The target is an aldehyde-activating protein from Seohaeicola zhoushanensis, possibly a single domain of it. Its binding site spanned strands, loops and a helix near the C-terminus, and the binder was a nanobody. All structures and effects on binding described here were predicted computationally, not measured in a laboratory.

Target sequence: MRFTLRDAPESFGACHCTICQRISGGVNLSFNVEAAQIEITGLDAVRSYRSSEWAERSFCGTCGANLWYRSVTPSDAPHGYSIAFGALDDKSGMVFAKEICVETKPAAYAFAGTHPRLTSEEAFA

Starting nanobody: QVQLQESGGGLVQAGGSLRLSCAASGNSISGSSMGWYRQAPGKEREFVAAIAGNGRTLYADSVKGRFTISRDNAKNTVYLQMNSLKPEDTAVYYCASFFYDYWGQGTQVTVSS

Residues are numbered sequentially along each chain, not by an antibody scheme. Mutations always refer to the nanobody, and each mutant was built from and compared with the running best.

## Mutant 1: Phe98Leu

In CDR3, Phe98 packed against target Lys98, Pro116 and Leu118, and its backbone hydrogen-bonded to that lysine. With leucine, computed binding went up, and the mutation was carried forward. The backbone bond survived and nanobody Tyr102 gained a hydrogen bond to target Glu34, but the packing disappeared. A smaller side chain may have let the loop settle more comfortably.

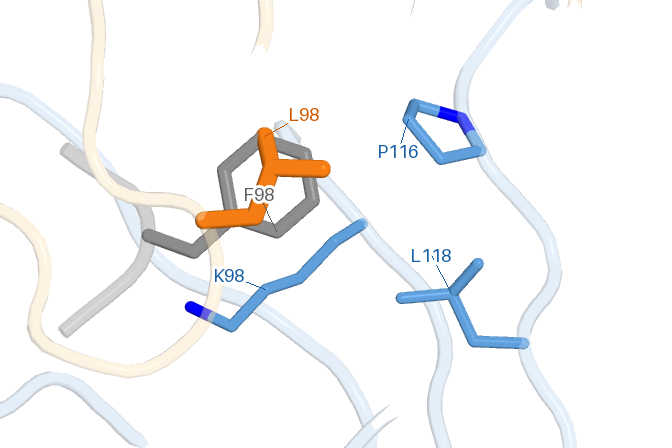
Phe98Leu beside target Lys98, Pro116 and Leu118, with the old side chain gray, the new one orange and target residues blue. Dashes in these pictures mark polar contacts in a single prediction; only those that persist from model to model count as bonds in the text.

## Mutant 2: Ser33Asp, Gly53Asp, Leu98Thr, Tyr102Arg

Ser33 (CDR1) hydrogen-bonded to the backbone of target Glu122, while Gly53 (CDR2) grazed target Glu122 and Ala125. Leu98 and Tyr102 bonded to target Lys98 and Glu34, respectively. The mutant was a far poorer predicted binder, with no reliable placement. Two new carboxylates near target Glu122 may have been repelled, although no single mutation could be blamed.

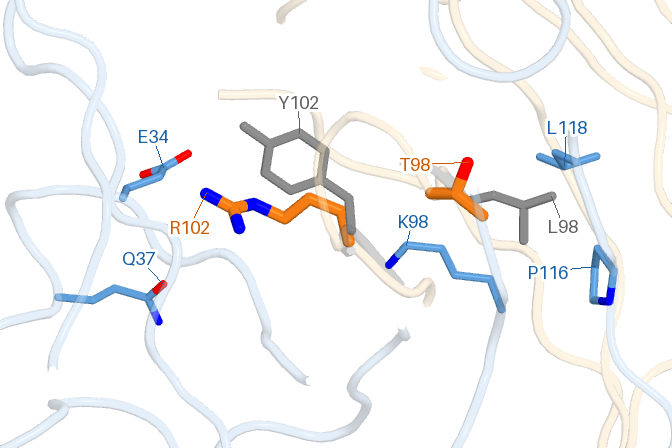
Tyr102Arg and Leu98Thr overlaid on the earlier pose, with target Glu34, Gln37, Lys98, Pro116 and Leu118.

## Mutant 3: Arg56Lys

Arg56, in CDR2, lay against target Glu122 and formed a salt bridge with it. Lysine left computed binding essentially unchanged and was not adopted here. Both interactions persisted, suggesting that either positive side chain could serve.

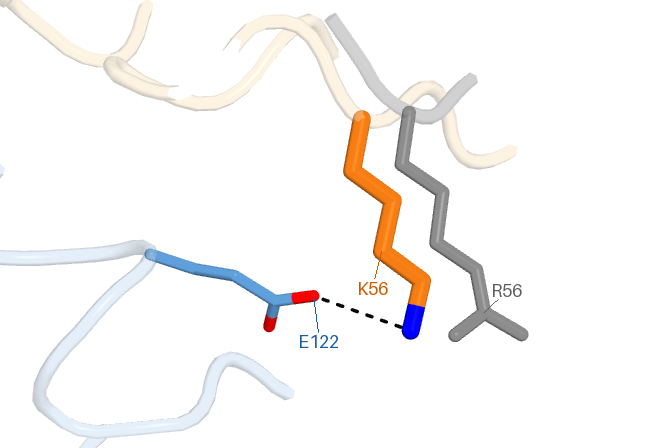
Arg56Lys with target Glu122.

## Mutant 4: Gly53Pro

Gly53 made only glancing contact with target Glu122 and Ala125. Proline was predicted to impair binding and was dropped. It packed on target Ala125, but its rigid ring and lack of a backbone NH may have suited this part of CDR2 poorly.

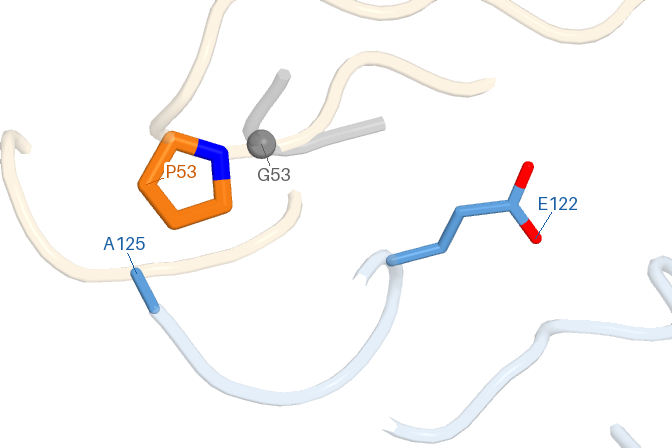
Gly53Pro with target Glu122 and Ala125.

## Mutant 5: Phe99Met

Phe99, in CDR3, rested on target Phe124 and made a backbone hydrogen bond to target Asn32. Computed binding rose sharply with methionine, giving a new running best. Met99 kept both contacts and also reached target Ile100 and Ala123, while nanobody Asp101 gained a hydrogen bond to target Asn32. The flexible chain probably fitted this hydrophobic patch between strand and helix better than a rigid ring.

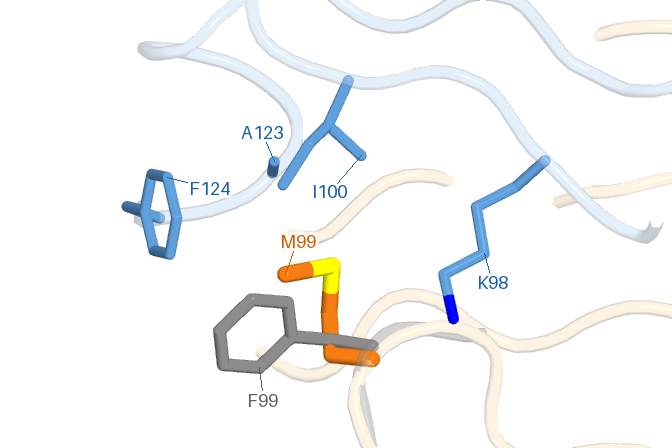
Phe99Met with target Lys98, Ile100, Ala123 and Phe124.

## Mutant 6: Ser33Asn, Ala52Leu, Arg56Lys, Tyr100Gly

Ser33 bonded to the backbone of target Glu122, Ala52 (CDR2) packed on that glutamate, and Arg56 paired with its charge. Tyr100 (CDR3) leaned on target Pro78. This combination was a better predicted binder, and all four mutations were kept.

Asn33 hydrogen-bonded to the backbones of both target Glu122 and Ala123, Leu52 extended its packing to target Leu118, and Lys56 preserved the salt bridge. Gly100 only brushed target Asn32, and nanobody Ala50 and Gly53 lost contacts with target Pro116 and Glu122, respectively. A fuller grip around the target's helix plausibly outweighed these losses, but the contributions were not separated.

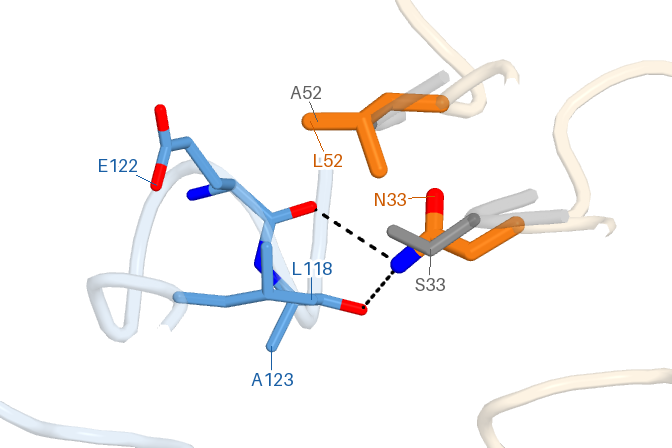
Ser33Asn and Ala52Leu with target Leu118, Glu122 and Ala123.

## Mutant 7: Gly31Thr, Asn54Gln, Asp101Ser, Tyr102Phe

Gly31 (CDR1) skimmed target Ala125, and Asn54 (CDR2) had no stable partner. Asp101 hydrogen-bonded to target Ser11 and the Asn32 backbone and formed a salt bridge with target Lys98. Tyr102 packed on and bonded to target Glu34. Computed binding hardly moved, so the running best stood.

Ser101 lacked the salt bridge but kept the bond to target Asn32 and made backbone bonds with target Glu10 and Ser11. Phe102 packed against target residues 7 to 10, Val33 and Gln37, while Thr31 and Gln54 contributed little contact. The rearranged CDR3 contacts may have offset those lost.

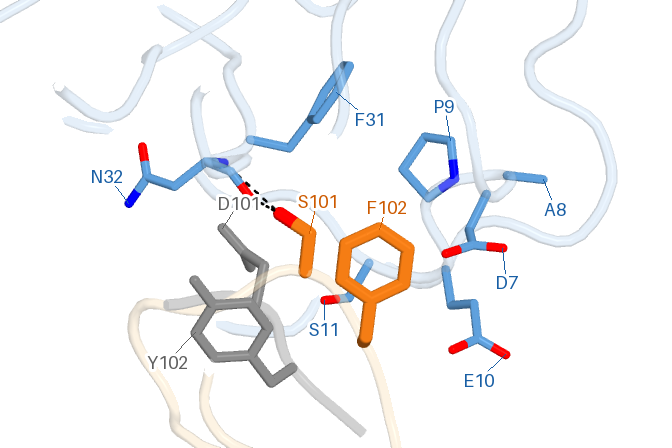
Asp101Ser and Tyr102Phe with target Asp7 through Ser11, Phe31 and Asn32.

## Mutant 8: Asn54Ser

Asn54 had no lasting contact with the target. Serine made no appreciable difference to predicted binding and was not retained. It too found no partner, consistent with a position at the edge of the interface.

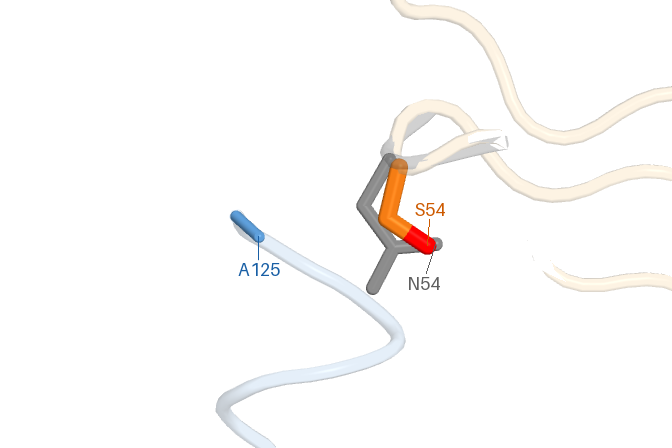
Asn54Ser with target Ala125.

## Mutant 9: Leu52Trp, Asn54Trp, Met99Phe, Asp101Thr

Leu52 packed on target Leu118 and Glu122, and Met99 on target Lys98, Ile100, Ala123 and Phe124. Asn54 was unengaged, whereas Asp101 linked target Ser11, Asn32 and Lys98. Computed binding fell steeply, and the set was rejected. No dependable pose emerged. Reversing the favorable methionine substitution probably contributed, and the tryptophans may have crowded CDR2.

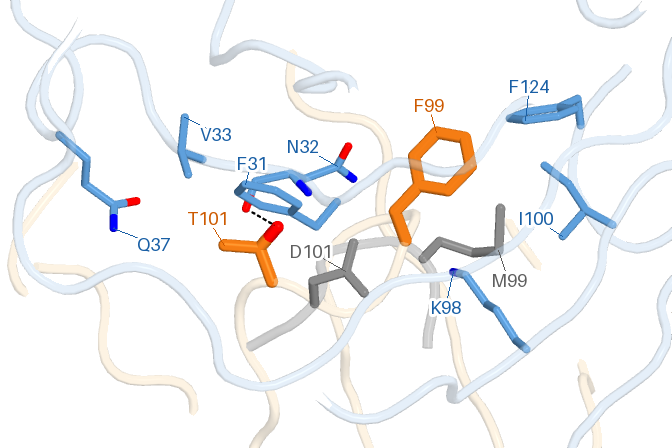
Met99Phe and Asp101Thr with target Phe31, Asn32, Lys98, Ile100 and Phe124.

## Mutant 10: Asn33Asp, Leu98Ala, Gly100Tyr, Tyr102Phe

Asn33 bonded to the backbone of target Glu122 and Ala123. Leu98 held its bond to target Lys98 and by now touched target Pro116. Gly100 grazed target Asn32, and Tyr102 engaged target Glu34. These mutations were predicted to impair binding severely and were discarded, with the binding geometry left uncertain. Aspartate cannot donate hydrogen bonds as asparagine does, which offered one possible cause among the four.

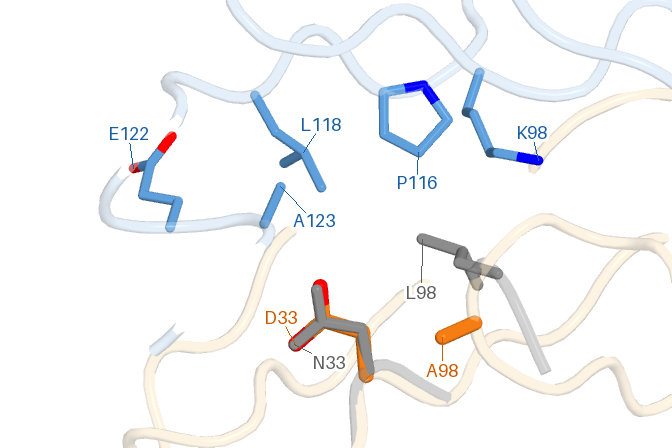
Asn33Asp and Leu98Ala overlaid on the earlier pose, with target Lys98, Pro116, Leu118, Glu122 and Ala123.

## Mutant 11: Leu58Glu, Leu98Tyr, Gly100Phe, Asp101Tyr

Leu58 (CDR2) lightly touched target Pro116 and Leu118. In CDR3, Leu98 contacted target Lys98 and Pro116, Gly100 skimmed target Asn32, and Asp101 made its hydrogen bonds and salt bridge. The result was a much poorer predicted binder, and it was set aside. It could not be placed with confidence, perhaps because three new aromatic rings overfilled the CDR3 interface.

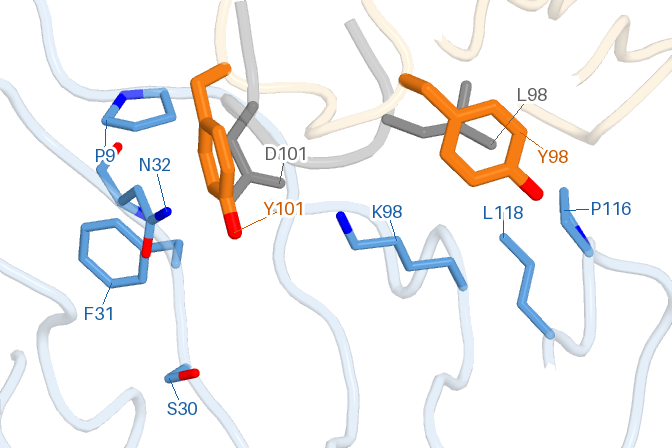
Asp101Tyr and Leu98Tyr with target Phe31, Asn32, Lys98, Pro116 and Leu118.

## Mutant 12: Gly31Asn, Asn54Leu, Leu98Trp, Asp101Glu

Gly31 and Asn54 had little or no target contact, whereas Leu98 and Asp101 both engaged target Lys98. Computed binding went down sharply, leaving the running best in place. Without a trustworthy pose the cause remained open, but the bulk of tryptophan and the extra length of glutamate could have disturbed CDR3.

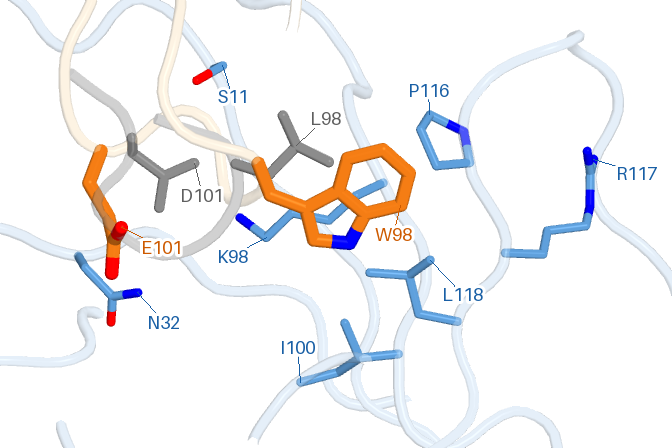
Asp101Glu and Leu98Trp overlaid on the earlier pose, with target Ser11, Asn32, Lys98, Pro116 and Leu118.

## Mutant 13: Leu98Phe

Leu98 packed on target Pro116 and bonded through its backbone to target Lys98. Restoring phenylalanine was predicted to impair binding, so leucine stayed. The backbone bond remained, but the proline contact was lost, as was the hydrogen bond from nanobody Asp101 to target Ser11. Leucine had now outperformed phenylalanine in two backgrounds, suggesting that the ring fitted less well.

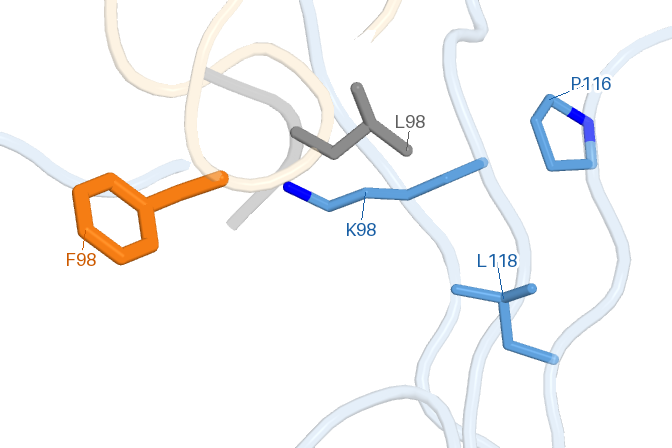
Leu98Phe with target Lys98, Pro116 and Leu118.

## Mutant 14: Tyr102Phe

Tyr102 both packed against and hydrogen-bonded to target Glu34. Computed binding was about the same with phenylalanine, and tyrosine was retained. The ring still packed there without the hydroxyl, implying that the hydrogen bond added little.

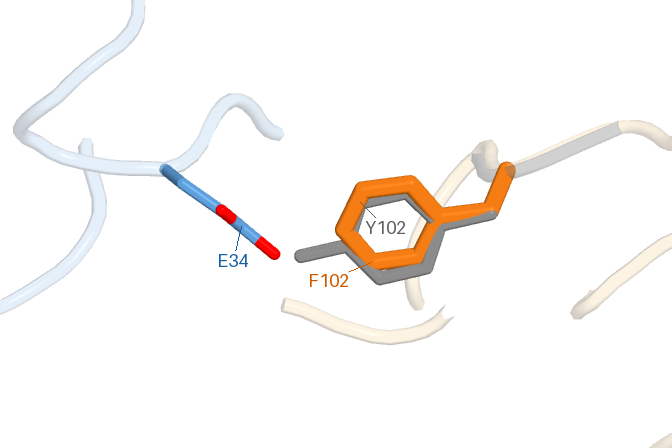
Tyr102Phe with target Glu34.

## Mutant 15: Leu52His

Leu52 lay against target Leu118 and Glu122. Histidine made a far poorer predicted binder and was rejected. It touched only target Leu118, and its flat, polar ring probably suited this spot less than the aliphatic alanine or leucine had.

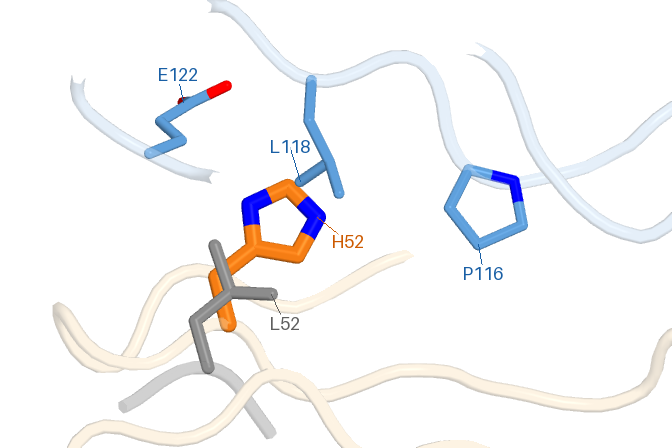
Leu52His with target Pro116, Leu118 and Glu122.

## Mutant 16: Asp101Val

Asp101 hydrogen-bonded to target Ser11 and the Asn32 backbone and paired with target Lys98. With valine, computed binding dropped steeply, and aspartate was kept. Only packing on target Asn32 remained. Since serine had been tolerated in mutant 7, the loss of hydrogen bonding or valine's branched shape may have mattered more than charge alone.

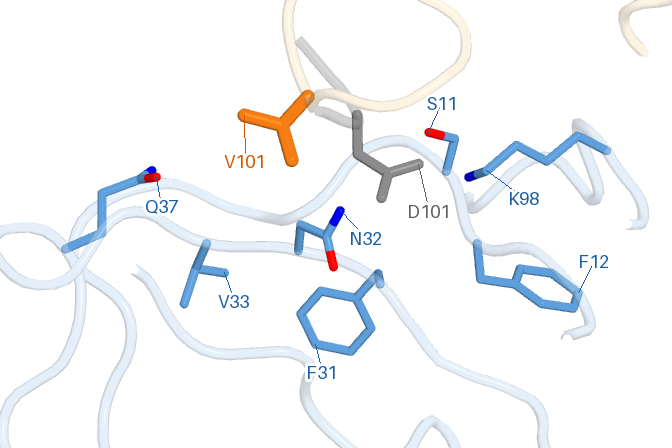
Asp101Val with target Ser11, Phe31, Asn32 and Lys98.

## Final design and target preferences

The overall best was mutant 6, carrying Ser33Asn, Ala52Leu, Arg56Lys, Phe98Leu, Phe99Met and Tyr100Gly. It was a far better predicted binder than the starting nanobody, and its interface was modelled with confidence.

Final nanobody: QVQLQESGGGLVQAGGSLRLSCAASGNSISGSNMGWYRQAPGKEREFVAAILGNGKTLYADSVKGRFTISRDNAKNTVYLQMNSLKPEDTAVYYCASLMGDYWGQGTQVTVSS

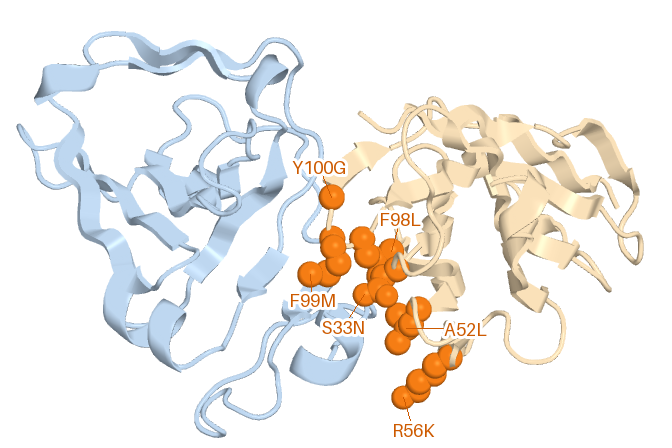
The final complex, with the target pale blue, the nanobody pale orange and side chains that differ from the start shown as orange spheres.

In CDR3, the predictions favored leucine at 98 beside target Pro116, flexible methionine at 99 against target Ile100, Ala123 and Phe124, and a small polar residue at 101 near target Ser11, Asn32 and Lys98. Either tyrosine or phenylalanine served at 102. Around target Glu122, the favored combination was a hydrogen-bond donor at 33, an aliphatic side chain at 52 and a positive charge at 56. Unmutated framework residues completed the interface, including Tyr37 on target Ala97, Phe47 on target Thr114 to Pro116, and Trp103 on target Glu10 and Ser11.

The predictions disfavored phenylalanine at nanobody positions 98 and 99, histidine at 52, proline at 53 and valine at 101. Acidic residues near target Glu122 and several bulky additions at once also appeared unfavorable, although that evidence came only from combined mutations.